Shaping a nanobody against the ATP synthase epsilon subunit

The target was the epsilon subunit of F0F1 ATP synthase from Caulobacteraceae: MRLLITTPGAIVADHADITAVRAEDETGEFGVLPHHADLVTALSVSVVGWRHQDGRQGYCAVRGGLLTVSDGCEVAVATREAILGDDLGRLETVVKGRLTSEAEEERQARARAEHLRVQAIRQMIGFLRPQASSGGRDRP

The starting binder was a nanobody of 116 residues: QVQLQESGGGLVQPGGSLRLSCAASGDVSSILMIGWYRQSPGKQRELVATITHNGRTNHVYSVKGRFTISRENAKNAWYLQMNSLKPEDTGVYYCHALDYNLDSSWGQGTQVTVSS

Here is the predicted structure of the unmutated complex.
């Protein structure tokens, strides 16, 4: 099984001797094995782990991204930021402190945009009641 | 290490149903994911369905809507409910455990035969 991890500027990992992959999406941690069904999922801020045929393990912290499985043998991860490491526990600490803070800022910005959208809807509905509720540009 | 034991296989007519069981013992808290695999005569072992520790399921297209993987919350047991069985579903069905270190454990397998 092949594992390919990329950022917009680089190939971070490219291994053709992979026997298992561990990843995490919004529903939790999951595994990918050879002959896995085709999959497309959005990764959490998390650590991607893998095992080589010879038993060696690799790890990569990712700031979200997209994981795809195709043809039962190709796992591709596209992410904004990837940090290779050889110690799962240490890399999970990096994810918790560093990448989670950046993702939290993005989530807060997204929540602010959603709040503005809700306020715009409320303002259109409640213009007969002078309330300060108004929202963003995005409509559902 | 995790030890796995399958049961519930057998002979069934087309359109019939079976429920496979997988019982786990040993270091069961280390299980990341349970899978059911099958091996048809003359073919490679193929994935059928998976269930993660938190209950997320995945089913391959050929069994989607007919097979359902599930977990018994209070027990170290997992199930594959197989409905609308076809002759193509014939094979040895294996329970598989992937742990958080990505080590695999396999059961002995249970035979499922679908024939008229």
């Amino acid at each position: 099984m092949r594992l390919l991890i990329t950022t917009p500027g680089a190939i971070v990992a490219d291994h053709a001797d992979i026997t298992a992959v561990r990843a995490e999406d919004e529903t939790g941690e999951f595994g990918v094995l050879p002959h896995h069904a085709d999959l497309v999922t959005a990764l959490s801020v998390s650590v991607v782990g893998w095992r080589h045929q010879d038993g060696r393990q690799g790890y990569c912290a990712v700031r979200g991204g997209l994981l795809t499985v195709s043809d039962g043998c190709e796992v591709a991860v596209a992410t904004r930021e990837a940090i290779l490491g050889d110690d799962l526990g240490r890399l999970e600490t990096v994810v918790k402190g560093r990448l989670t803070s950046e993702a939290e800022e993005e989530r807060q910005a997204r929540a602010r945009a959603e709040h503005l959208r809700v306020q715009a809807i409320r303002q259109m509905i409640g213009f007969l009641r002078p309330q300060a509720s108004s929202g963003g540009r995005d409509r559902p | 290490q995790v030890q796995l034991q399958e049961s519930g296989g057998g002979l069934v007519q087309p359109g019939g149903s079976l429920r496979l069981s997988c019982a786990a013992s040993g270091d069961v808290s280390s299980i990341l994911m349970i899978g059911w695999y099958r091996q048809s005569p003359g073919k490679q072992r193929e994935l059928v369905a998976t269930i993660t520790h938190n209950g997320r399921t995945n089913h391959v297209y050929s069994v989607k809507g007919r097979f359902t993987i599930s977990r018994e919350n209070a027990k170290n047991a997992w199930y594959l409910q197989m409905n609308s069985l076809k002759p193509e579903d014939t094979g040895v069905y294996y329970c598989h455990a992937l742990d958080y270190n990505l080590d695999s454990s396999w059961g002995q397998g249970t035979q499922v035969t679908v024939s008229s």

The site lay on target strands carrying A20 to R22, E29 to V32, L39, T41, G49 to R51, Q57 and Y59, and on loops carrying D25, T27, G28 and L33 to A37. Residues are numbered sequentially along each chain, without an antibody numbering scheme. Every structure and every change in binding was computed, not measured. The starting design, which had no reliable pose on the target, served as the first running best.

Round 1 tried L102F in the binder's CDR3, where the leucine had no contacts that could be trusted. All told, the variant was predicted to bind more weakly, and it was dropped. It too lacked a dependable pose, so no structural reason could be given.

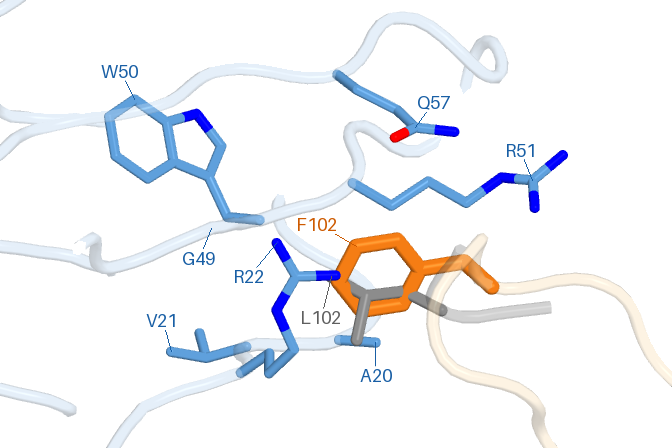
L102F near target A20, R22, W50 and R51, with the old side chain gray, the new one orange and target residues blue. Only one of the repeated predictions is pictured each time, with dashes for its possible hydrogen bonds; the text follows the consensus of the predictions, so the two can differ.

Round 2 tried T52S in CDR2, again at a position with no established contacts. Given this swap, the binder was expected to bind far better, and the variant became the running best. A confident pose appeared, with S52 resting against target F30 and hydrogen bonding to the backbone of target G31. Serine keeps threonine's hydroxyl but lacks its methyl group, which may have let the loop settle close to the strand.

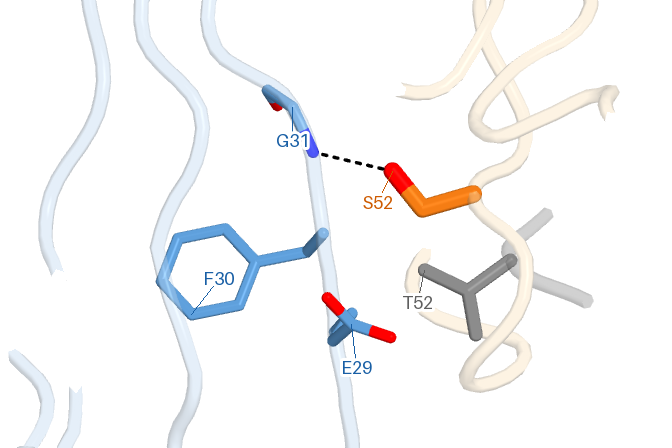
T52S beside target E29, F30 and G31.

Round 3 tried N54I in CDR2. The asparagine had lain along target T27 to F30, hydrogen bonding to T27 and the G28 backbone, while its own backbone paired with that of E29. As a variant of the running best, N54I was a far weaker predicted binder and was discarded. The pose became uncertain. A branched, nonpolar side chain probably fitted poorly against this polar turn.

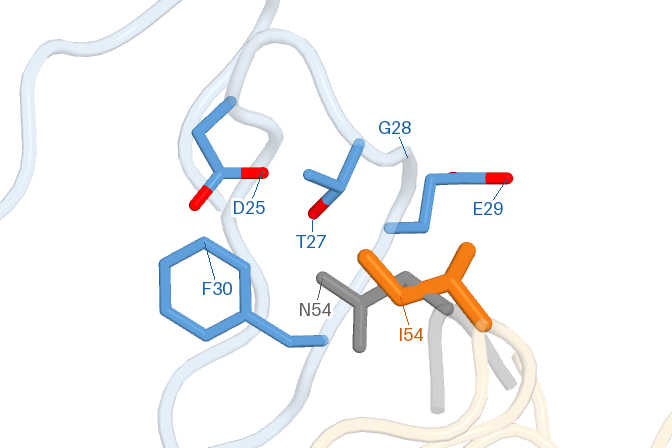
N54I laid onto the earlier design's pose, near target D25 and T27 to F30.

Round 4 tried Y100F/L102F in CDR3. Y100 had touched target E29, and L102 had sat against target A20, V21, R22, W50 and R51. The modeled complex suggested that the pair tightened binding, and both swaps were carried forward. F100 stayed on E29 and made a backbone hydrogen bond to R22. F102 kept the leucine's neighbors, reached G49 and Q57, and bonded through its backbone to R51, as binder N101 had done before. Binder L47 also met target L33. The larger ring plausibly filled its patch better, but neither swap was tested alone in this background.

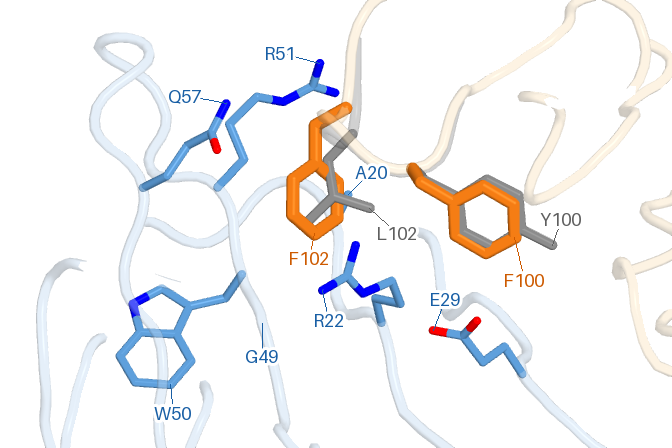
Y100F/L102F among target A20, R22, E29, W50, R51 and Q57.

Round 5 tried M33Q/N54G. M33, in CDR1, had rested on target G31 and L33, while N54 held the target turn, now with a hydrogen bond to D25 as well. In the prediction, the variant behaved as a badly compromised binder and was rejected. Q33 hydrogen bonded to the G31 backbone but left target L33, and G54 kept only the backbone pairing with E29. Binder L47 lost target L33, S52 lost its bond to G31, and R56 came off F30. The new hydrogen bond apparently could not repay these losses.

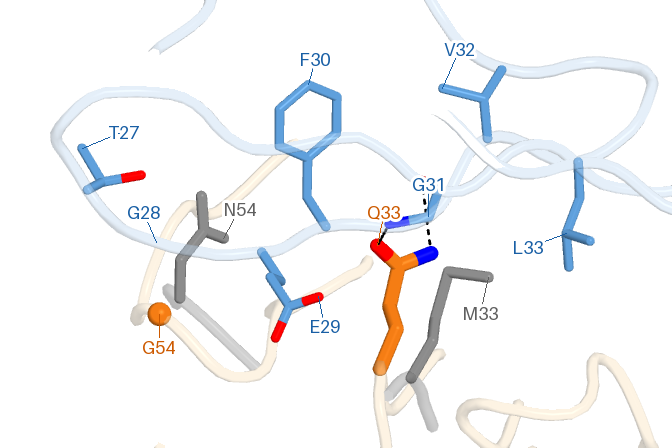
M33Q/N54G along target T27 to L33.

Round 6 tried N54G alone, removing the side chain that bonded to target D25, T27 and G28. All told, the variant was computed to bind more weakly and was not kept. The backbone pairing with E29 survived, but the other contacts of position 54 went, as did that between binder L47 and target L33. The drop was smaller than in round 5, suggesting that glutamine at binder position 33 had carried its own cost.

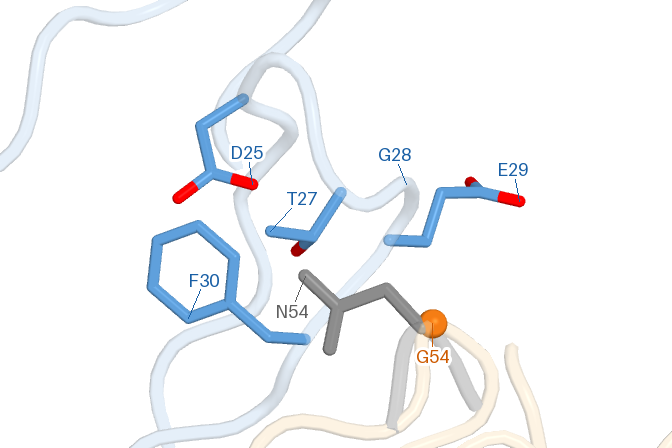
N54G beside target D25 and T27 to F30.

Round 7 tried L32E/F100Y. L32, in CDR1, had nestled against target R22, E29, F30 and G31, and F100 had contacted R22 and E29. With these swaps the binder was expected to bind far worse, so the running best stood. No reliable pose remained. Tyrosine at 100 had been compatible with a pose earlier, so suspicion fell on the glutamate, which would bring negative charge close to target E29, although it was not tested separately.

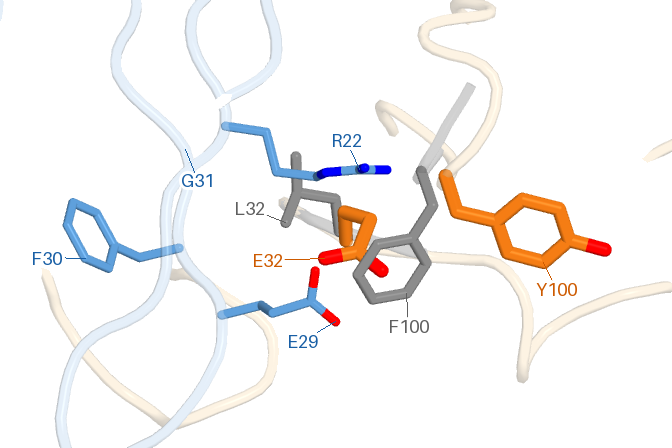
L32E/F100Y laid onto the earlier design's pose, near target R22, E29, F30 and G31.

Round 8 tried M33L/S104D. M33 had lain against target G31 and L33, and S104, in CDR3, had only grazed target R51. Relative to the running best, the variant was a stronger predicted binder and took its place. The new leucine kept the methionine's partners, and D104 formed a salt bridge with R51. That charge pair was the visible gain, but a better fit of the leucine could also have contributed.

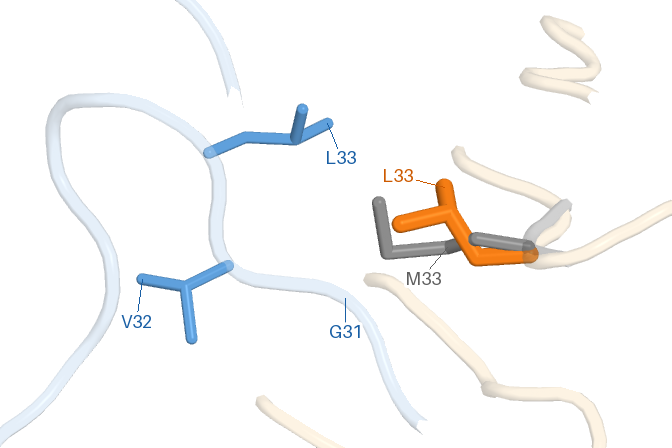
M33L beside target G31, V32 and L33.

Round 9 tried N54M/H96V. N54 had been bonded into the target turn from D25 to E29, while H96, in CDR3, had just brushed target L33. The model suggested that the pair greatly loosened binding, and it was dropped. The complex could no longer be placed with confidence. The result echoed N54I and hinted that the turn disfavored bulky nonpolar side chains, though H96V might have shared the blame.

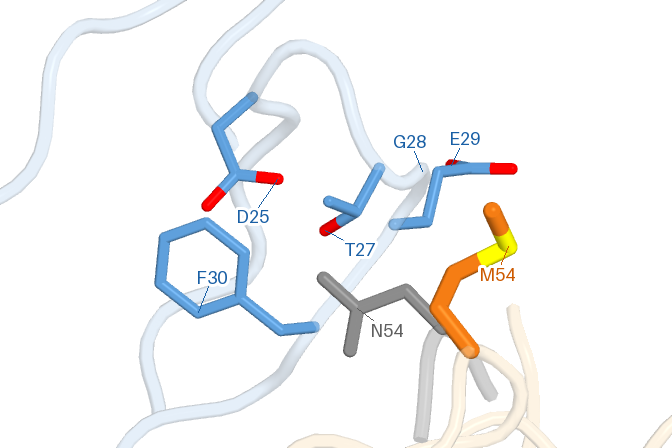
N54M laid onto the earlier design's pose, near target D25 and T27 to F30.

Round 10 tried N54G/D103E. N54 had its usual bonds to target D25, T27, G28 and E29, and D103, in CDR3, had no lasting contact. The variant behaved as roughly equivalent in predicted binding, and the running best stayed. G54 retained only the backbone pairing with E29, and E103 found no steady partner, so nothing visible made up for the missing asparagine.

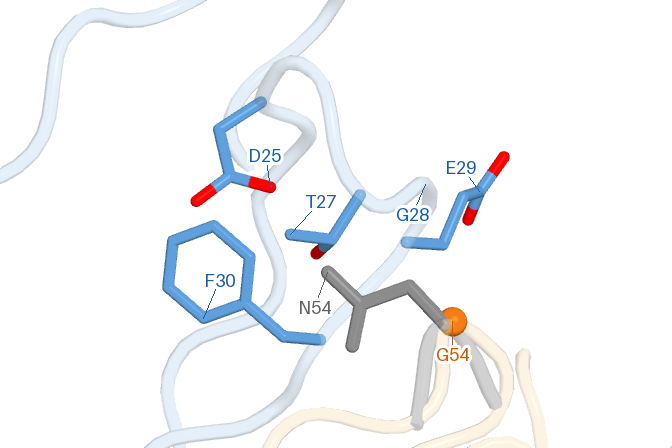
N54G next to target D25, T27, G28 and E29.

Round 11 tried N54G alone, again removing the asparagine's hold on the target turn, now in the design carrying M33L/S104D. All told, the variant was predicted to bind about the same and was not adopted. The pairing with E29 persisted, while binder F102 lost touch with target V21. The swap that had been costly in round 6 was tolerated here, perhaps because the interface was better supported elsewhere.

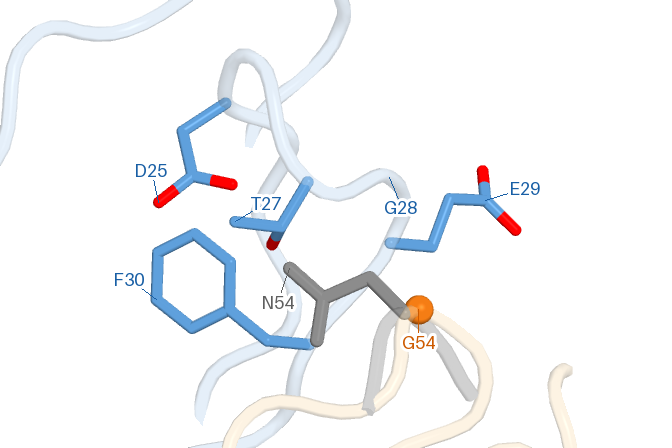
N54G against the target stretch from T27 to F30, with D25 nearby.

Round 12 tried L33F/F100L. Binder L33 had packed against target G31 and L33, and F100 against R22 and E29, with a backbone bond to R22. Given this pair, the binder was expected to bind far worse, and neither swap was kept. F33 touched the same residues as the leucine, whereas L100 still touched R22 but lost E29 and the hydrogen bond. Those losses may have mattered, though crowding by F33 could not be excluded.

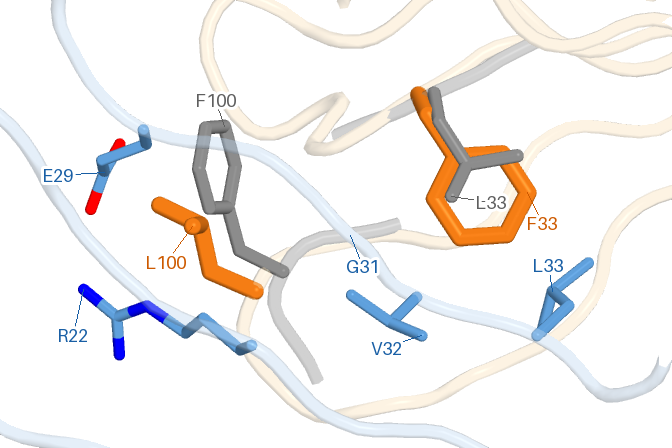
L33F/F100L near target R22, E29, G31, V32 and L33.

Round 13 tried L32W, replacing the leucine seated among target R22, E29, F30 and G31. As a variant of the running best, it was a weaker predicted binder and was set aside. W32 kept R22, F30 and G31 but lost E29. Binder N54 also lost its bond to target D25, R56 left target L39, and F100 left E29. The large ring probably nudged neighboring loops out of place.

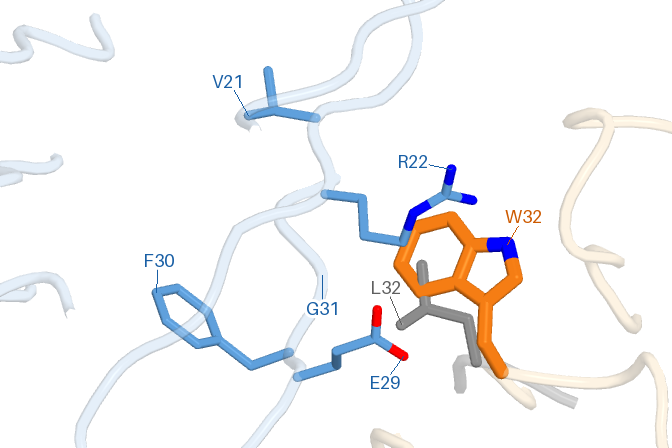
L32W among target V21, R22, E29, F30 and G31.

Round 14 tried N54G/N58D in CDR2. N54 had gripped the target turn, and N58 had touched target H36 and hydrogen bonded to the A37 backbone. The modeled complex suggested little change in binding, and the running best remained. G54 again kept only its pairing with E29. D58 preserved the asparagine's contacts and also packed against A37, as suited a side chain of nearly the same shape.

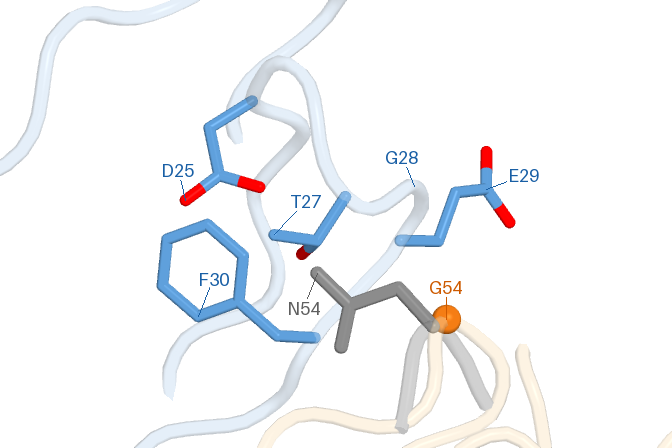
N54G near target D25, T27, G28, E29 and F30.

Round 15 tried L32I/S52F. L32 had sat against target R22 and E29 to G31, and S52 had touched F30 and bonded to the G31 backbone. The variant behaved as a severely compromised binder in the prediction and was rejected. It had no trustworthy pose. Since even threonine had fared poorly at 52, a phenyl ring probably had no room there, although the isoleucine's share was unknown.

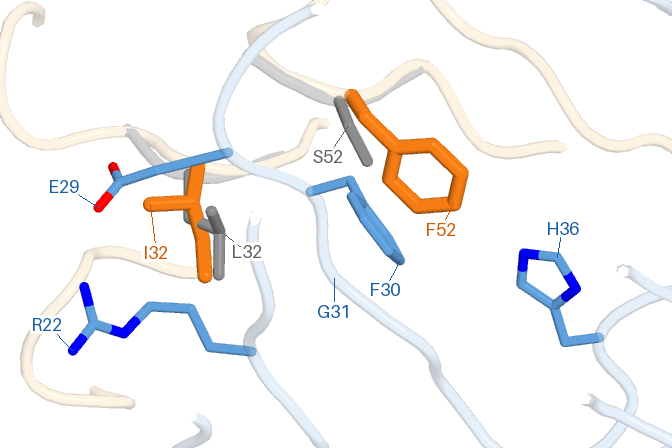
L32I/S52F laid onto the earlier design's pose, near target R22, E29 to G31 and H36.

The best design overall came from round 8 and carried M33L/T52S/Y100F/L102F/S104D. It had a confidently modeled interface and was predicted to bind far better than the start: QVQLQESGGGLVQPGGSLRLSCAASGDVSSILLIGWYRQSPGKQRELVATISHNGRTNHVYSVKGRFTISRENAKNAWYLQMNSLKPEDTGVYYCHALDFNFDDSWGQGTQVTVSS

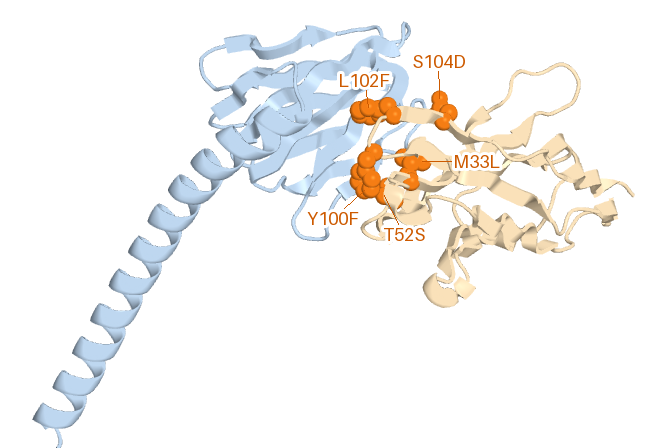
The final complex, with the target pale blue, the binder pale orange and side chains differing from the start as orange spheres.

For this target, the predictions favored a close fit along the strand from E29 to G31. Binder position 52 did best as a small serine, the single swap that brought a large gain, and position 32 as leucine. A leucine at binder 33 joined framework Y37 and L47 around target L33. At 54, asparagine bonded to the target turn, but glycine served about as well in the best design. Binder R56, never varied, formed a salt bridge with target D25 and a hydrogen bond with T41, while 58 accepted asparagine or, alongside G54, aspartate near target H36 and A37.

In CDR3, the favored combination put phenylalanine at 100 against target R22 and E29, phenylalanine at 102 in the patch around A20, W50 and Y59, and aspartate at 104 opposite R51. The predictions argued against isoleucine at binder 54, tryptophan at 32 and glutamine at 33. Less certainly, because they came only in pairs, they also disfavored glutamate at 32, phenylalanine at 33 or 52, methionine at 54 and leucine at 100.